# Shaping a minibinder against a TetR-type protein

A lone tryptophan, with its broad indole ring, sits in a loop near the N-terminus of the target, an HTH tetR-type domain-containing protein from Actinomycetes. That loop and a neighbouring helical surface form the site considered here for a 64-residue minibinder.

Target sequence: MFGHSSKGVRPSWRREKPLPRISREQKERNRGRILAAAGEGFKARGIDGVGIDELMKAAGMSHGGFYNHFPSKEDLALEVLHQGFTDSLDTVAAVIDTHAHSGRAALHAIIDTYLSTEHRDHPEHGCASAALAADAGRHGVKAQEAYRRGLQGYIGAFADLLRVSARQRGTKLDARRAREQAIGLFSQMVGAQLIARAVAHADPGLSDEILSSNSKALKRLRM

Starting binder sequence: MVEITIPIYGEGFRRVKVELPDGTEEAAKKFKEFMRALIKERNGNVTEEEVQEYAKEYKEELAK

Computed backbone of the complex, before any changes:
């Protein structure tokens, strides 16, 4: 389907087809730099905390170039939400595959990763679910829909793993109950990370306690 | 046969069974890495049918 393109992901095993000129590749690389800068900036400071001029400076570009790539800051924020959740769900999928024989082990590893001090201390490189939840609520129905789609990914993954874990223990967990538990698990992880970040510099000891207490509580759930 | 977990934005995860020669971890790893990169590039807009098409192509290439 796709020929060779410096603008797209291509399988290492596929033969390539000729593609458009270098100038198109440069425009797409520039767009990607803006998206990356926005991803880090919005996750660290919120959508409203970073202006277009600041984003373009971080991307190494003039302000005038922004509208060549994005119709608005709102459209950029929608793409940041989509990309942020895609990155996060890819990480979750990798953890699942690492623990392919145990749904419980996969759930525990996801909890450990999400409630880690590394994730707390680097929101700019972290999951959009914690960093952008309040922003999605403040930025209209399109932002909320983008968040909802990522949220559904997490709920689906956790519900599936909970059902796998129950089956591995010789018990049955129906789909409705698994979904309820998955919603609770996700909500507690996000809340814990948000609260831990809110006090991380003023009371690092309490911040650590919030992360560890919630990790222990979630791991004691029937998994 | 190898089972691969692939995230699909807006739907959750799909476990896709892919028959690869020998079923080696290296072959499965390469396919997973490609699919994850593609899903990232497309902001999760990849269907199960597209996954199966790429799996077929990869399987044919491995058979050479």
């Amino acid at each position: 389907m796709f020929g060779h393109s410096s603008k797209g992901v291509r399988p290492s095993w596929r033969r390539e087809k000729p593609l458009p000129r270098i100038s198109r590749e440069q425009k797409e690389r520039n767009r990607g730099r803006i998206l990356a800068a926005a991803g880090e900036g919005f996750k660290a400071r919120g959508i409203d905390g970073v202006g277009i001029d600041e984003l373009m400076k971080a991307a190494g570009m003039s302000h005038g170039g922004f509208y060549n790539h994005f119709p608005s800051k709102e459209d950029l924020a929608l793409e940041v939400l989509h990309q942020g959740f895609t990155d996060s769900l890819d990480t979750v999928a990798a953890v699942i595959d690492t623990h392919a024989h145990s749904g419980r082990a996969a759930l525990h590893a996801i909890i450990d990763t999400y409630l880690s001090t590394e994730h707390r201390d680097h929101p700019e490189h972290g999951c959009a679910s914690a960093a952008l939840a309040a922003d999605a609520g403040r930025h209209g129905v399109k932002a909320q829909e983008a968040y909802r789609r990522g949220l559904q990914g997490y709920i689906g993954a956790f519900a599936d793993l909970l059902r796998v874990s129950a089956r591995q223990r010789g018990t049955k967990l129906d789909a409705r109950r698994a979904r309820e538990q998955a919603i609770g698990l996700f909500s507690q992880m996000v809340g814990a990370q948000l609260i831990a970040r809110a006090v991380a510099h003023a009371d690092p000891g309490l911040s650590d306690e919030i992360l560890s207490s919630n990790s222990k509580a979630l791991k004691r759930l029937r998994m | 046969m190898v089972e691969i977990t692939i995230p699909i934005y807006g739907e959750g995860f799909r476990r896709v069974k892919v028959e690869l020669p020998d079923g080696t971890e290296e072959a499965a790893k390469k396919f997973k890495e490609f699919m994850r990169a593609l899903i990232k590039e497309r902001n999760g807009n990849v269907t199960e049918e597209e996954v199966q098409e790429y799996a077929k192509e990869y399987k044919e290439e491995l058979a050479k």

Every structure here is computed, and every gain, loss or tie in binding is an estimate rather than a measurement. Each design is made from, and compared with, the best one so far, called the reference. The starting binder is the first reference.

## The binder's strands, loops and helices

The first design changes phenylalanine 13 to leucine in the loop between the binder's strands, along with phenylalanine 34 to leucine and lysine 40 to glutamate in its first helix. The starting binder cannot be placed reliably on the target, so what these residues touch is unknown. After the mutations, the predicted interface is plausibly less stable, and placement stays uncertain. Two aromatic rings are lost and a charge is reversed at once, so no single mutation can be blamed.

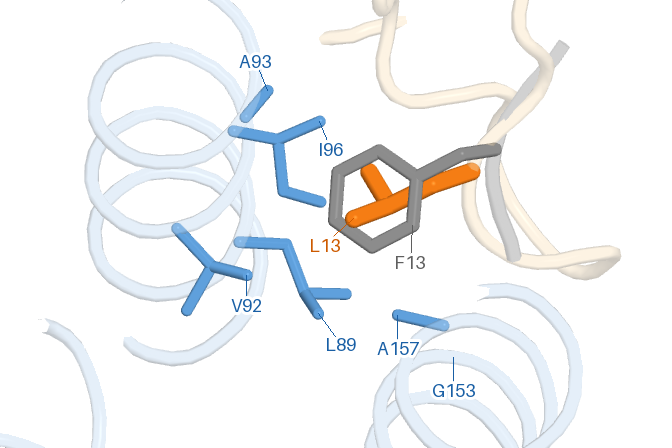
Binder phenylalanine 13 to leucine near target Leu89, Ala93 and Ile96, with the old side chain gray, the new one orange and target residues blue. The close-ups each come from a single predicted structure, whose polar contacts are dashed; the description keeps to bonds found in a majority of the models.

The next design changes tyrosine 9 to valine and phenylalanine 13 to glycine in the same loop, and arginine 36 to glutamine in the first helix. It is predicted to be a poorer binder than the reference. No dependable pose explains this, though in general such mutations remove surface that could be buried, and glycine makes a loop more flexible.

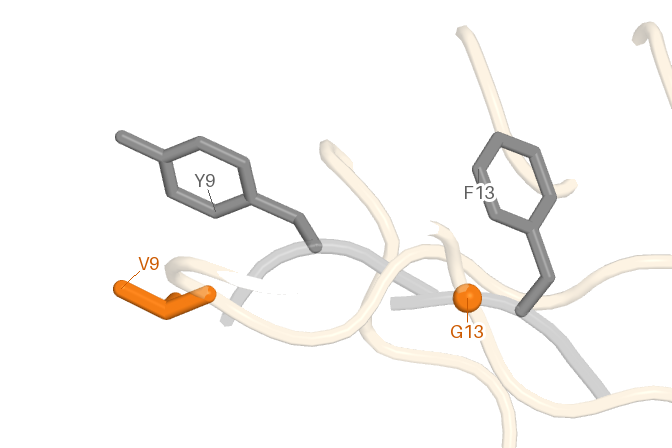
Binder tyrosine 9 to valine and phenylalanine 13 to glycine, with the old binder laid onto the new pose and no target residue close enough to draw.

With phenylalanine 31 to valine, alone in the first helix, the binder is expected to grip the target about the same. Its position remains unresolved, so the tie says little about what the ring might do in a settled interface. A tie leaves the reference unchanged.

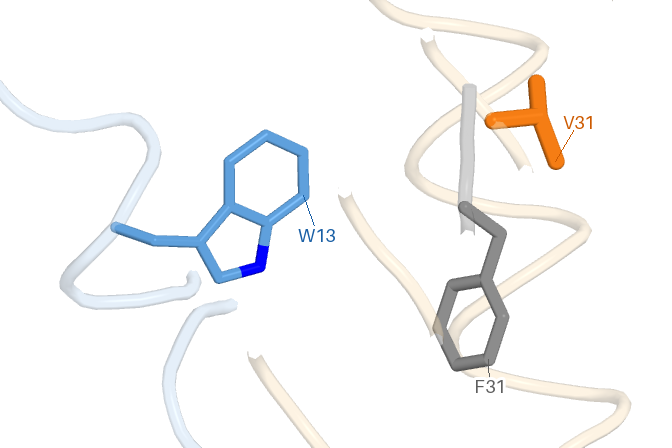
Binder phenylalanine 31 to valine, with target Trp13.

Another design alters the first helix by changing phenylalanine 31 to methionine, leucine 38 to isoleucine and lysine 40 to aspartate. Against the reference, it ranks lower for predicted binding. There are no trustworthy contacts to consult, but isoleucine and aspartate both favor helices less than the residues they replace, which may contribute.

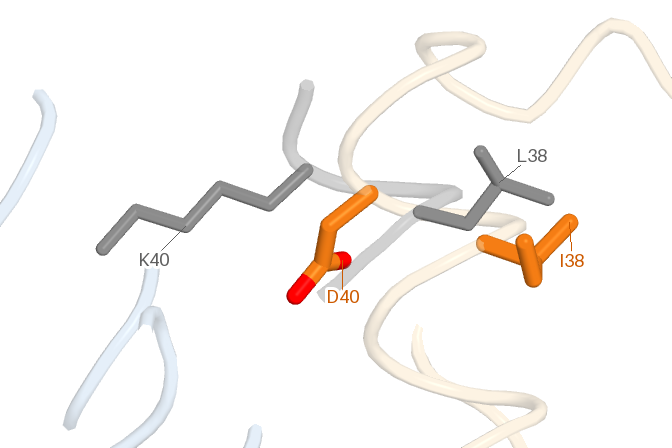
Binder lysine 40 to aspartate and leucine 38 to isoleucine, with the old binder laid onto the new pose and no target residue within drawing range.

Phenylalanine 13 to histidine tests that loop position alone. The modelled interface is plausibly less stable, again without a clear pose. Histidine keeps a ring but is smaller and more polar. A preference for a large nonpolar side chain would fit this result and the earlier designs carrying leucine or glycine here.

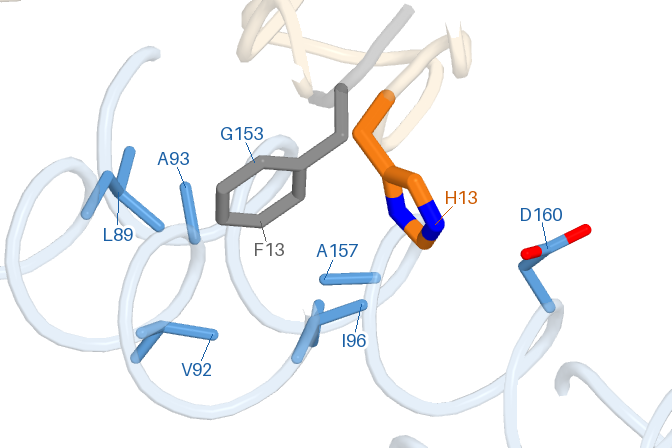
Binder phenylalanine 13 to histidine, with target residues including Ala93, Ile96, Ala157 and Asp160.

Lysine 40 to alanine trims a long, positive side chain on the first helix to a methyl group. This binder is predicted to grip the target worse. Its contacts are uncertain, but alanine suits helices well, so the loss more likely reflects missing charge or reach than a weakened helix.

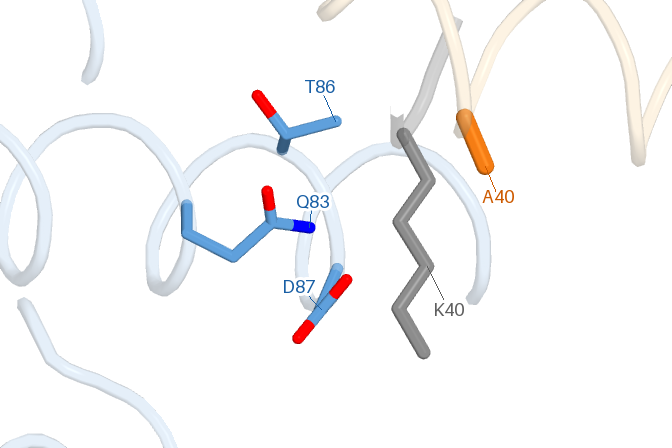
Binder lysine 40 to alanine, with target Gln83, Thr86 and Asp87.

Arginine 15 to lysine, in the second strand, comes with lysine 32 to glycine and lysine 40 to glutamine in the first helix. The variant ranks below the reference for computed binding and has no reliable placement. Either the loss of two positive charges or a flexible glycine within a helix could be responsible.

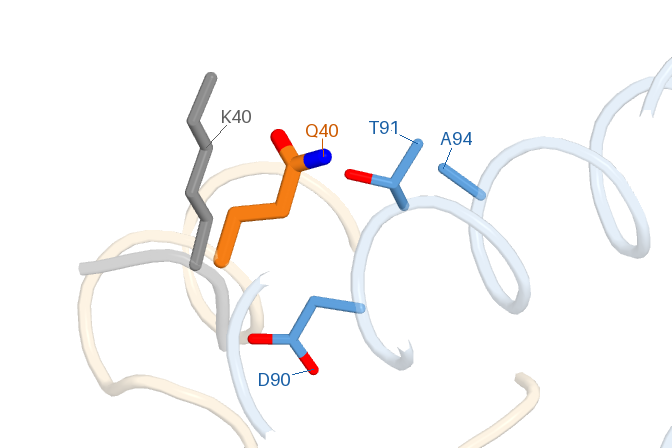
Binder lysine 40 to glutamine near target Asp90, Thr91 and Ala94, with the old binder laid onto the new pose.

Asparagine 43 to tyrosine puts a large ring in the loop between the binder's helices. The predicted interface is plausibly as stable as before. The extra surface does not settle the pose, and the mutation is not kept.

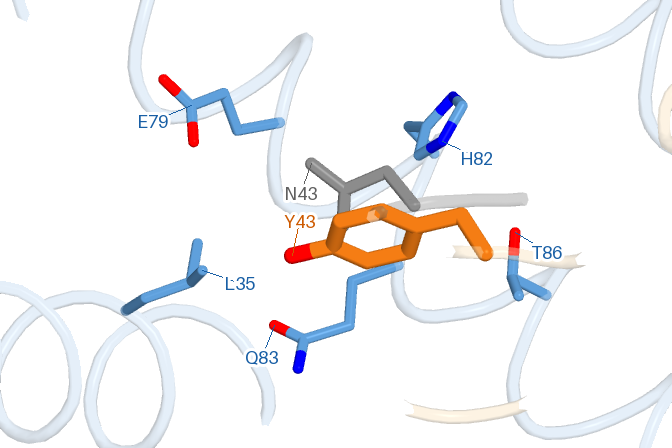
Binder asparagine 43 to tyrosine, with target residues including His82, Gln83 and Thr86.

Threonine 5 to isoleucine in the first strand, arginine 36 to valine in the first helix and tyrosine 54 to phenylalanine in the second helix all make the binder less polar. In predicted binding, this design is likely on par with the reference. Added hydrophobicity at these positions yields no definite pose, though opposing effects could be hidden in the combination.

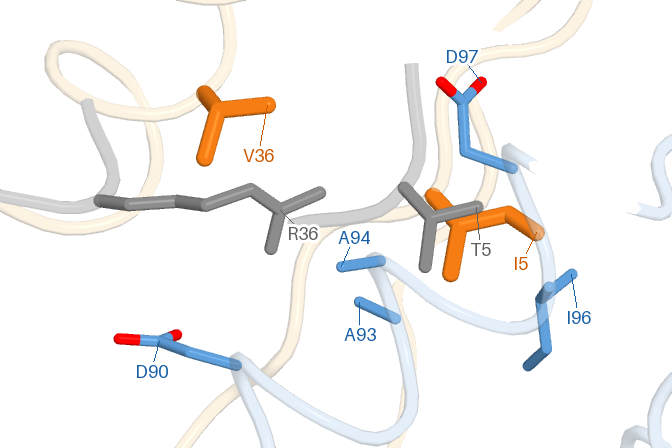
Binder threonine 5 to isoleucine and arginine 36 to valine, with target residues including Asp90, Ala93 and Ile96.

Lysine 40 to asparagine places a short, neutral amide on the first helix. The binder is expected to hold the target less well, and its orientation is still doubtful. Designs with glutamate, aspartate, alanine, glutamine and asparagine here have all fallen behind. Only alanine and asparagine were tested alone, but the pattern suggests that lysine's length or charge is useful.

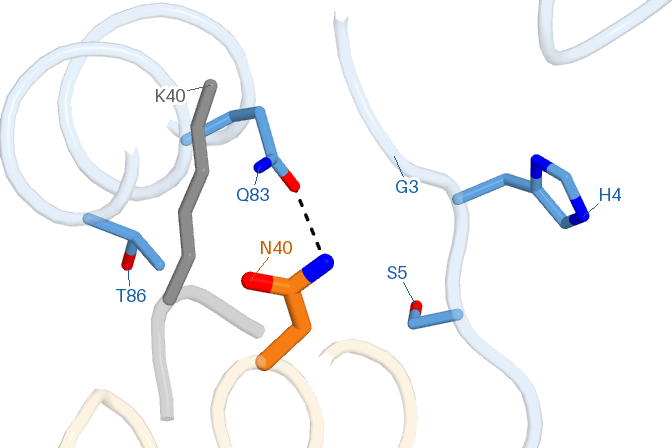
Binder lysine 40 to asparagine near target His4, Gln83 and Thr86, with the old binder laid onto the new pose.

The next design changes phenylalanine 34 to tyrosine and arginine 36 to tyrosine in the first helix, and glutamate 57 to tyrosine in the second. Compared with the reference, it ranks lower for predicted binding. Without a credible pose, the cost cannot be traced to the added bulk, the new hydroxyls or the lost charges.

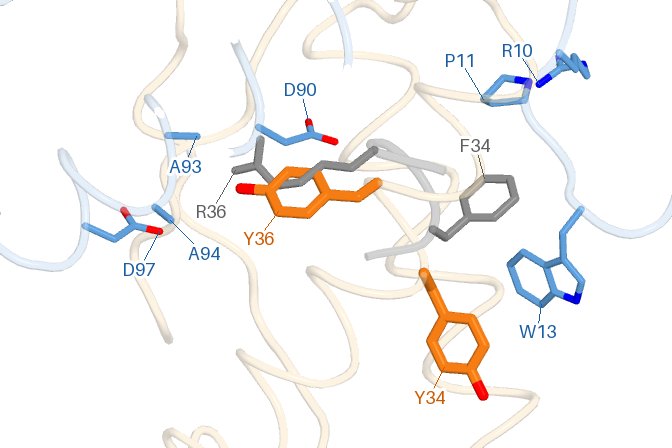
Binder arginine 36 to tyrosine and phenylalanine 34 to tyrosine, with target residues including Pro11, Trp13 and Asp90.

Alanine 37 to glutamate adds length and negative charge to the first helix. The computed interface is plausibly no more or less stable, and no firm contacts are available to say why. The starting binder remains the reference.

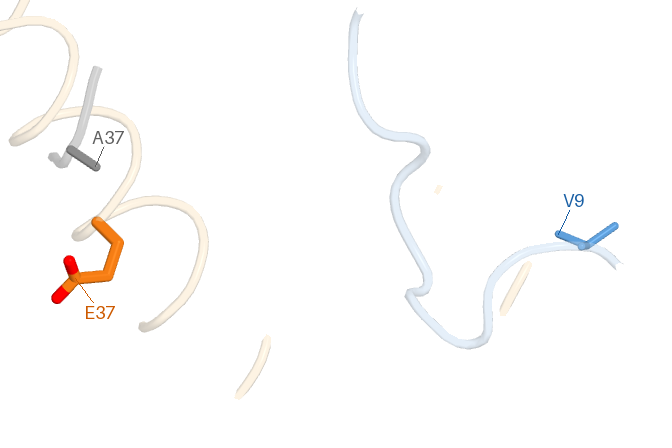
Binder alanine 37 to glutamate, with target Val9.

## The first strand and its adjoining loop

Isoleucine 4 to valine and proline 7 to isoleucine alter the binder's first strand, while tyrosine 9 to phenylalanine alters the loop just beyond. The old residues have no assignable contacts. After these mutations, the predicted interface is plausibly far more stable, and the design becomes the reference.

The binder now has a well-defined pose. Its Ile7 rests against target Ala93 and Ile96, and its Phe9 lies along Thr86, Leu89, Asp90 and Ala93 of the same target helix. Binder Val4 makes no lasting contact. Replacing proline restores a backbone NH and supplies a branched side chain suited to both a strand and a nonpolar patch. That is a reasonable explanation, but this design does not separate the three mutations.

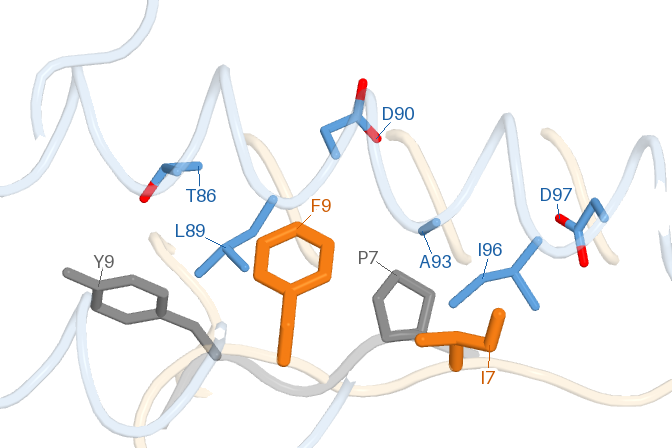
Binder tyrosine 9 to phenylalanine and proline 7 to isoleucine near target Thr86, Leu89, Ala93 and Ile96, with the old binder laid onto the new pose.

Phenylalanine 9 to tyrosine returns a hydroxyl to the binder ring that touches target Thr86, Leu89, Asp90 and Ala93. The result is predicted to be a better binder than the reference and takes its place.

Tyr9 keeps those contacts except the one with Ala93. Elsewhere, binder Glu11 loses a salt bridge to target Arg149, and binder Arg36 loses a hydrogen bond to the backbone of target Asp90 and its packing against Ala94. These losses do not explain the improvement. The reversion is still instructive: phenylalanine was not needed for the preceding gain, which points to position 4, position 7 or both.

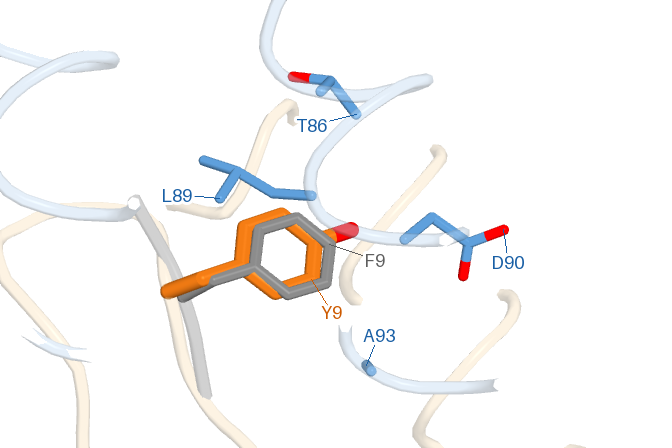
Binder phenylalanine 9 to tyrosine, with target Thr86, Leu89, Asp90 and Ala93.

## The helices facing target Trp13 and Asp90

Tyrosine 58 to phenylalanine removes the hydroxyl from a residue of the binder's second helix that leans on target Trp13. The binder is predicted to grip about as well as before, so the reference keeps tyrosine. Phe58 has no persistent contact with the target, which suggests that this particular contact contributes little.

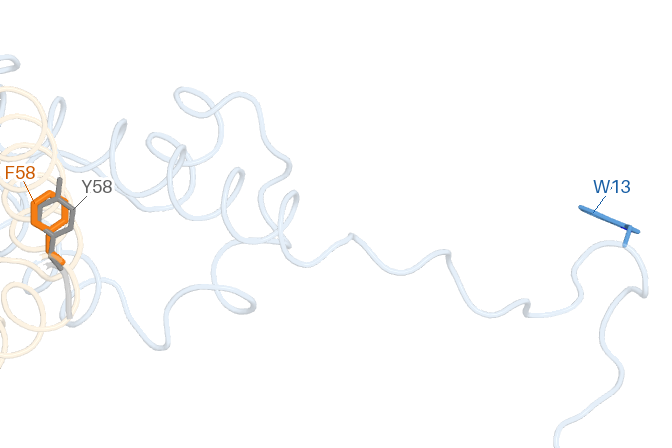
Binder tyrosine 58 to phenylalanine, with target Trp13.

Arginine 36 to threonine replaces a residue of the binder's first helix that forms a salt bridge with target Asp90. Set against the reference, the variant ranks far lower for predicted binding and is dropped.

Thr36 makes no steady contact with the target. Binder Tyr9 gains a hydrogen bond to Asp90, and binder Asn43 now bonds to target Thr86 through its backbone instead of its side chain. The lost salt bridge is a likely cause, perhaps compounded by threonine's poor fit in helices. Earlier designs with glutamine or tyrosine here also lost ground, but one with valine tied. All three carried other mutations and lacked a clear pose, so arginine's value may depend on the binder being seated as it is now.

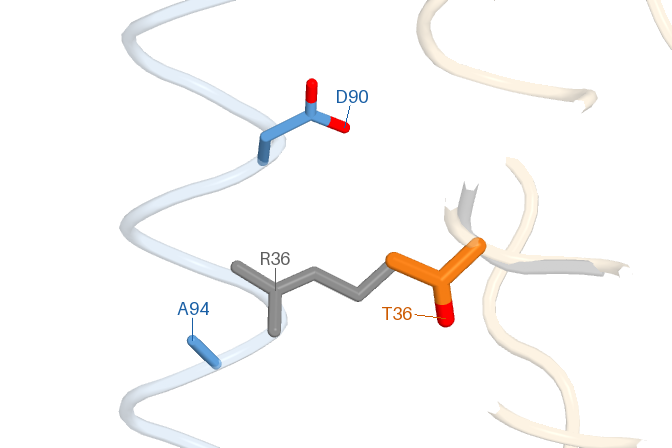
Binder arginine 36 to threonine, with target Asp90 and Ala94.

## The strand and loop facing target Ile96 and Gly153

Isoleucine 7 to tyrosine enlarges the binder strand residue that sits against target Ala93 and Ile96. The modelled interface is plausibly more stable, and this design becomes the reference.

Tyr7 retains both contacts and also reaches target Asp97, packing against it and forming a hydrogen bond. Binder Phe13 trades contact with target Asp160 for Ala93, and binder Arg36 adds packing against target Asp90. Tyrosine probably suits this spot because its ring covers the nonpolar patch while its hydroxyl can reach the acidic rim.

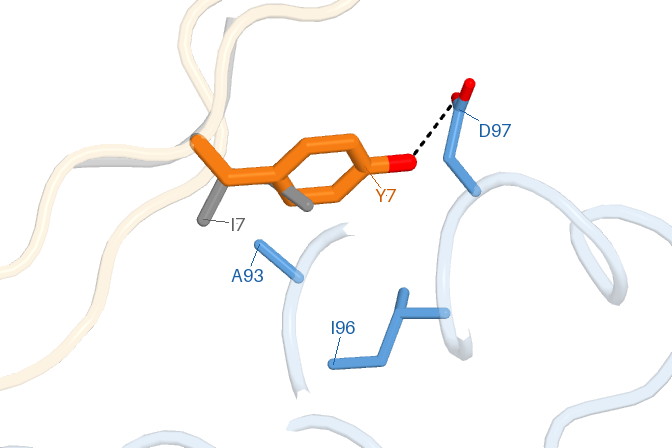
Binder isoleucine 7 to tyrosine, with target Ala93, Ile96 and Asp97.

Glycine 12 to threonine adds a side chain where the binder's loop only grazes target Gln152 and Gly153. The design is predicted to bind more poorly than the reference, so glycine stays.

Thr12 finds no stable partner. Binder Glu11 now packs against target Arg149 but also approaches the like-charged Glu145, and binder Phe13 shifts from target Ala93 back to Asp160. Glycine may allow a turn that branched threonine resists, so the cost could come from displacing its neighbours.

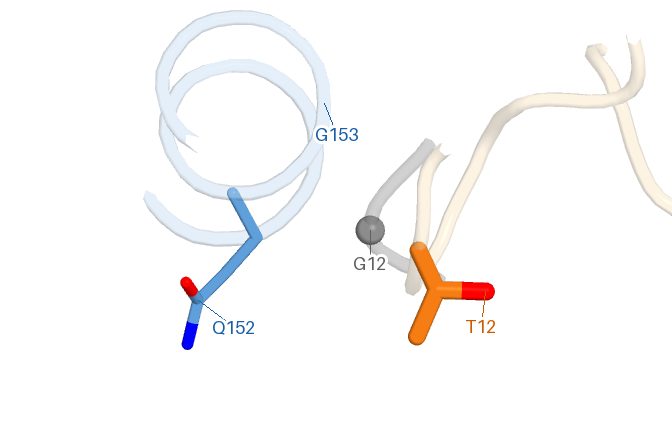
Binder glycine 12 to threonine, with target Gln152 and Gly153.

## The whole interface

The best design carries isoleucine 4 to valine and proline 7 to tyrosine, with the original Tyr9 restored. It ranks far above the starting binder for predicted binding, and its interface is modelled with confidence.

Final binder sequence: MVEVTIYIYGEGFRRVKVELPDGTEEAAKKFKEFMRALIKERNGNVTEEEVQEYAKEYKEELAK

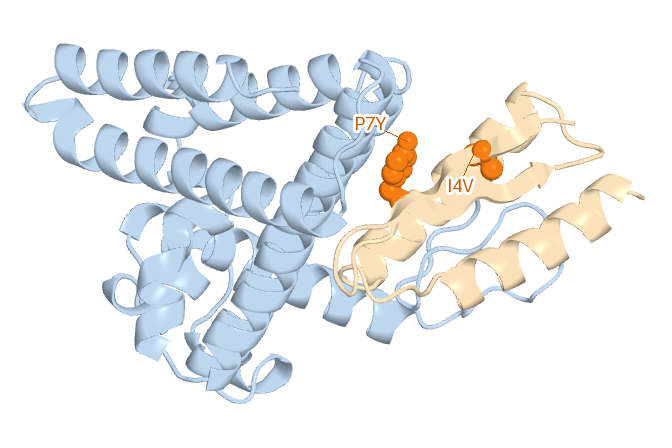
The final complex, with the target pale blue, the binder pale orange and the side chains that differ from the start, Val4 and Tyr7, as orange spheres.

Against the target's helices, the predictions favor aromatic side chains. Tyrosine is preferred at binder position 7, spanning target Ala93, Ile96 and Asp97, and at position 9, over Thr86, Leu89 and Asp90. A nonpolar phenylalanine at position 13 covers target Ile96 and the small residues Ala93, Gly153, Gly156 and Ala157, with glycine preferred beside it at position 12.

Around these rings, the models favor long, positive side chains facing the target's aspartates. Binder Arg36 pairs with Asp90 and Lys40 with Asp87, and single mutations support keeping both. Binder Lys32 with Asp97 and Arg15 with Asp160 follow the same pattern, though neither was tested alone. On the target's N-terminal loop, Trp13 is met by binder Phe31, Phe34, Tyr58 and Glu61, and Arg14 by binder Tyr54 and Glu57, but the evidence for specific side chains there is weaker.

The predictions argue against shortening or neutralizing binder positions 36 and 40, placing a smaller or more polar residue at 13, or putting threonine at 12. Less directly, they also disfavor proline at position 7.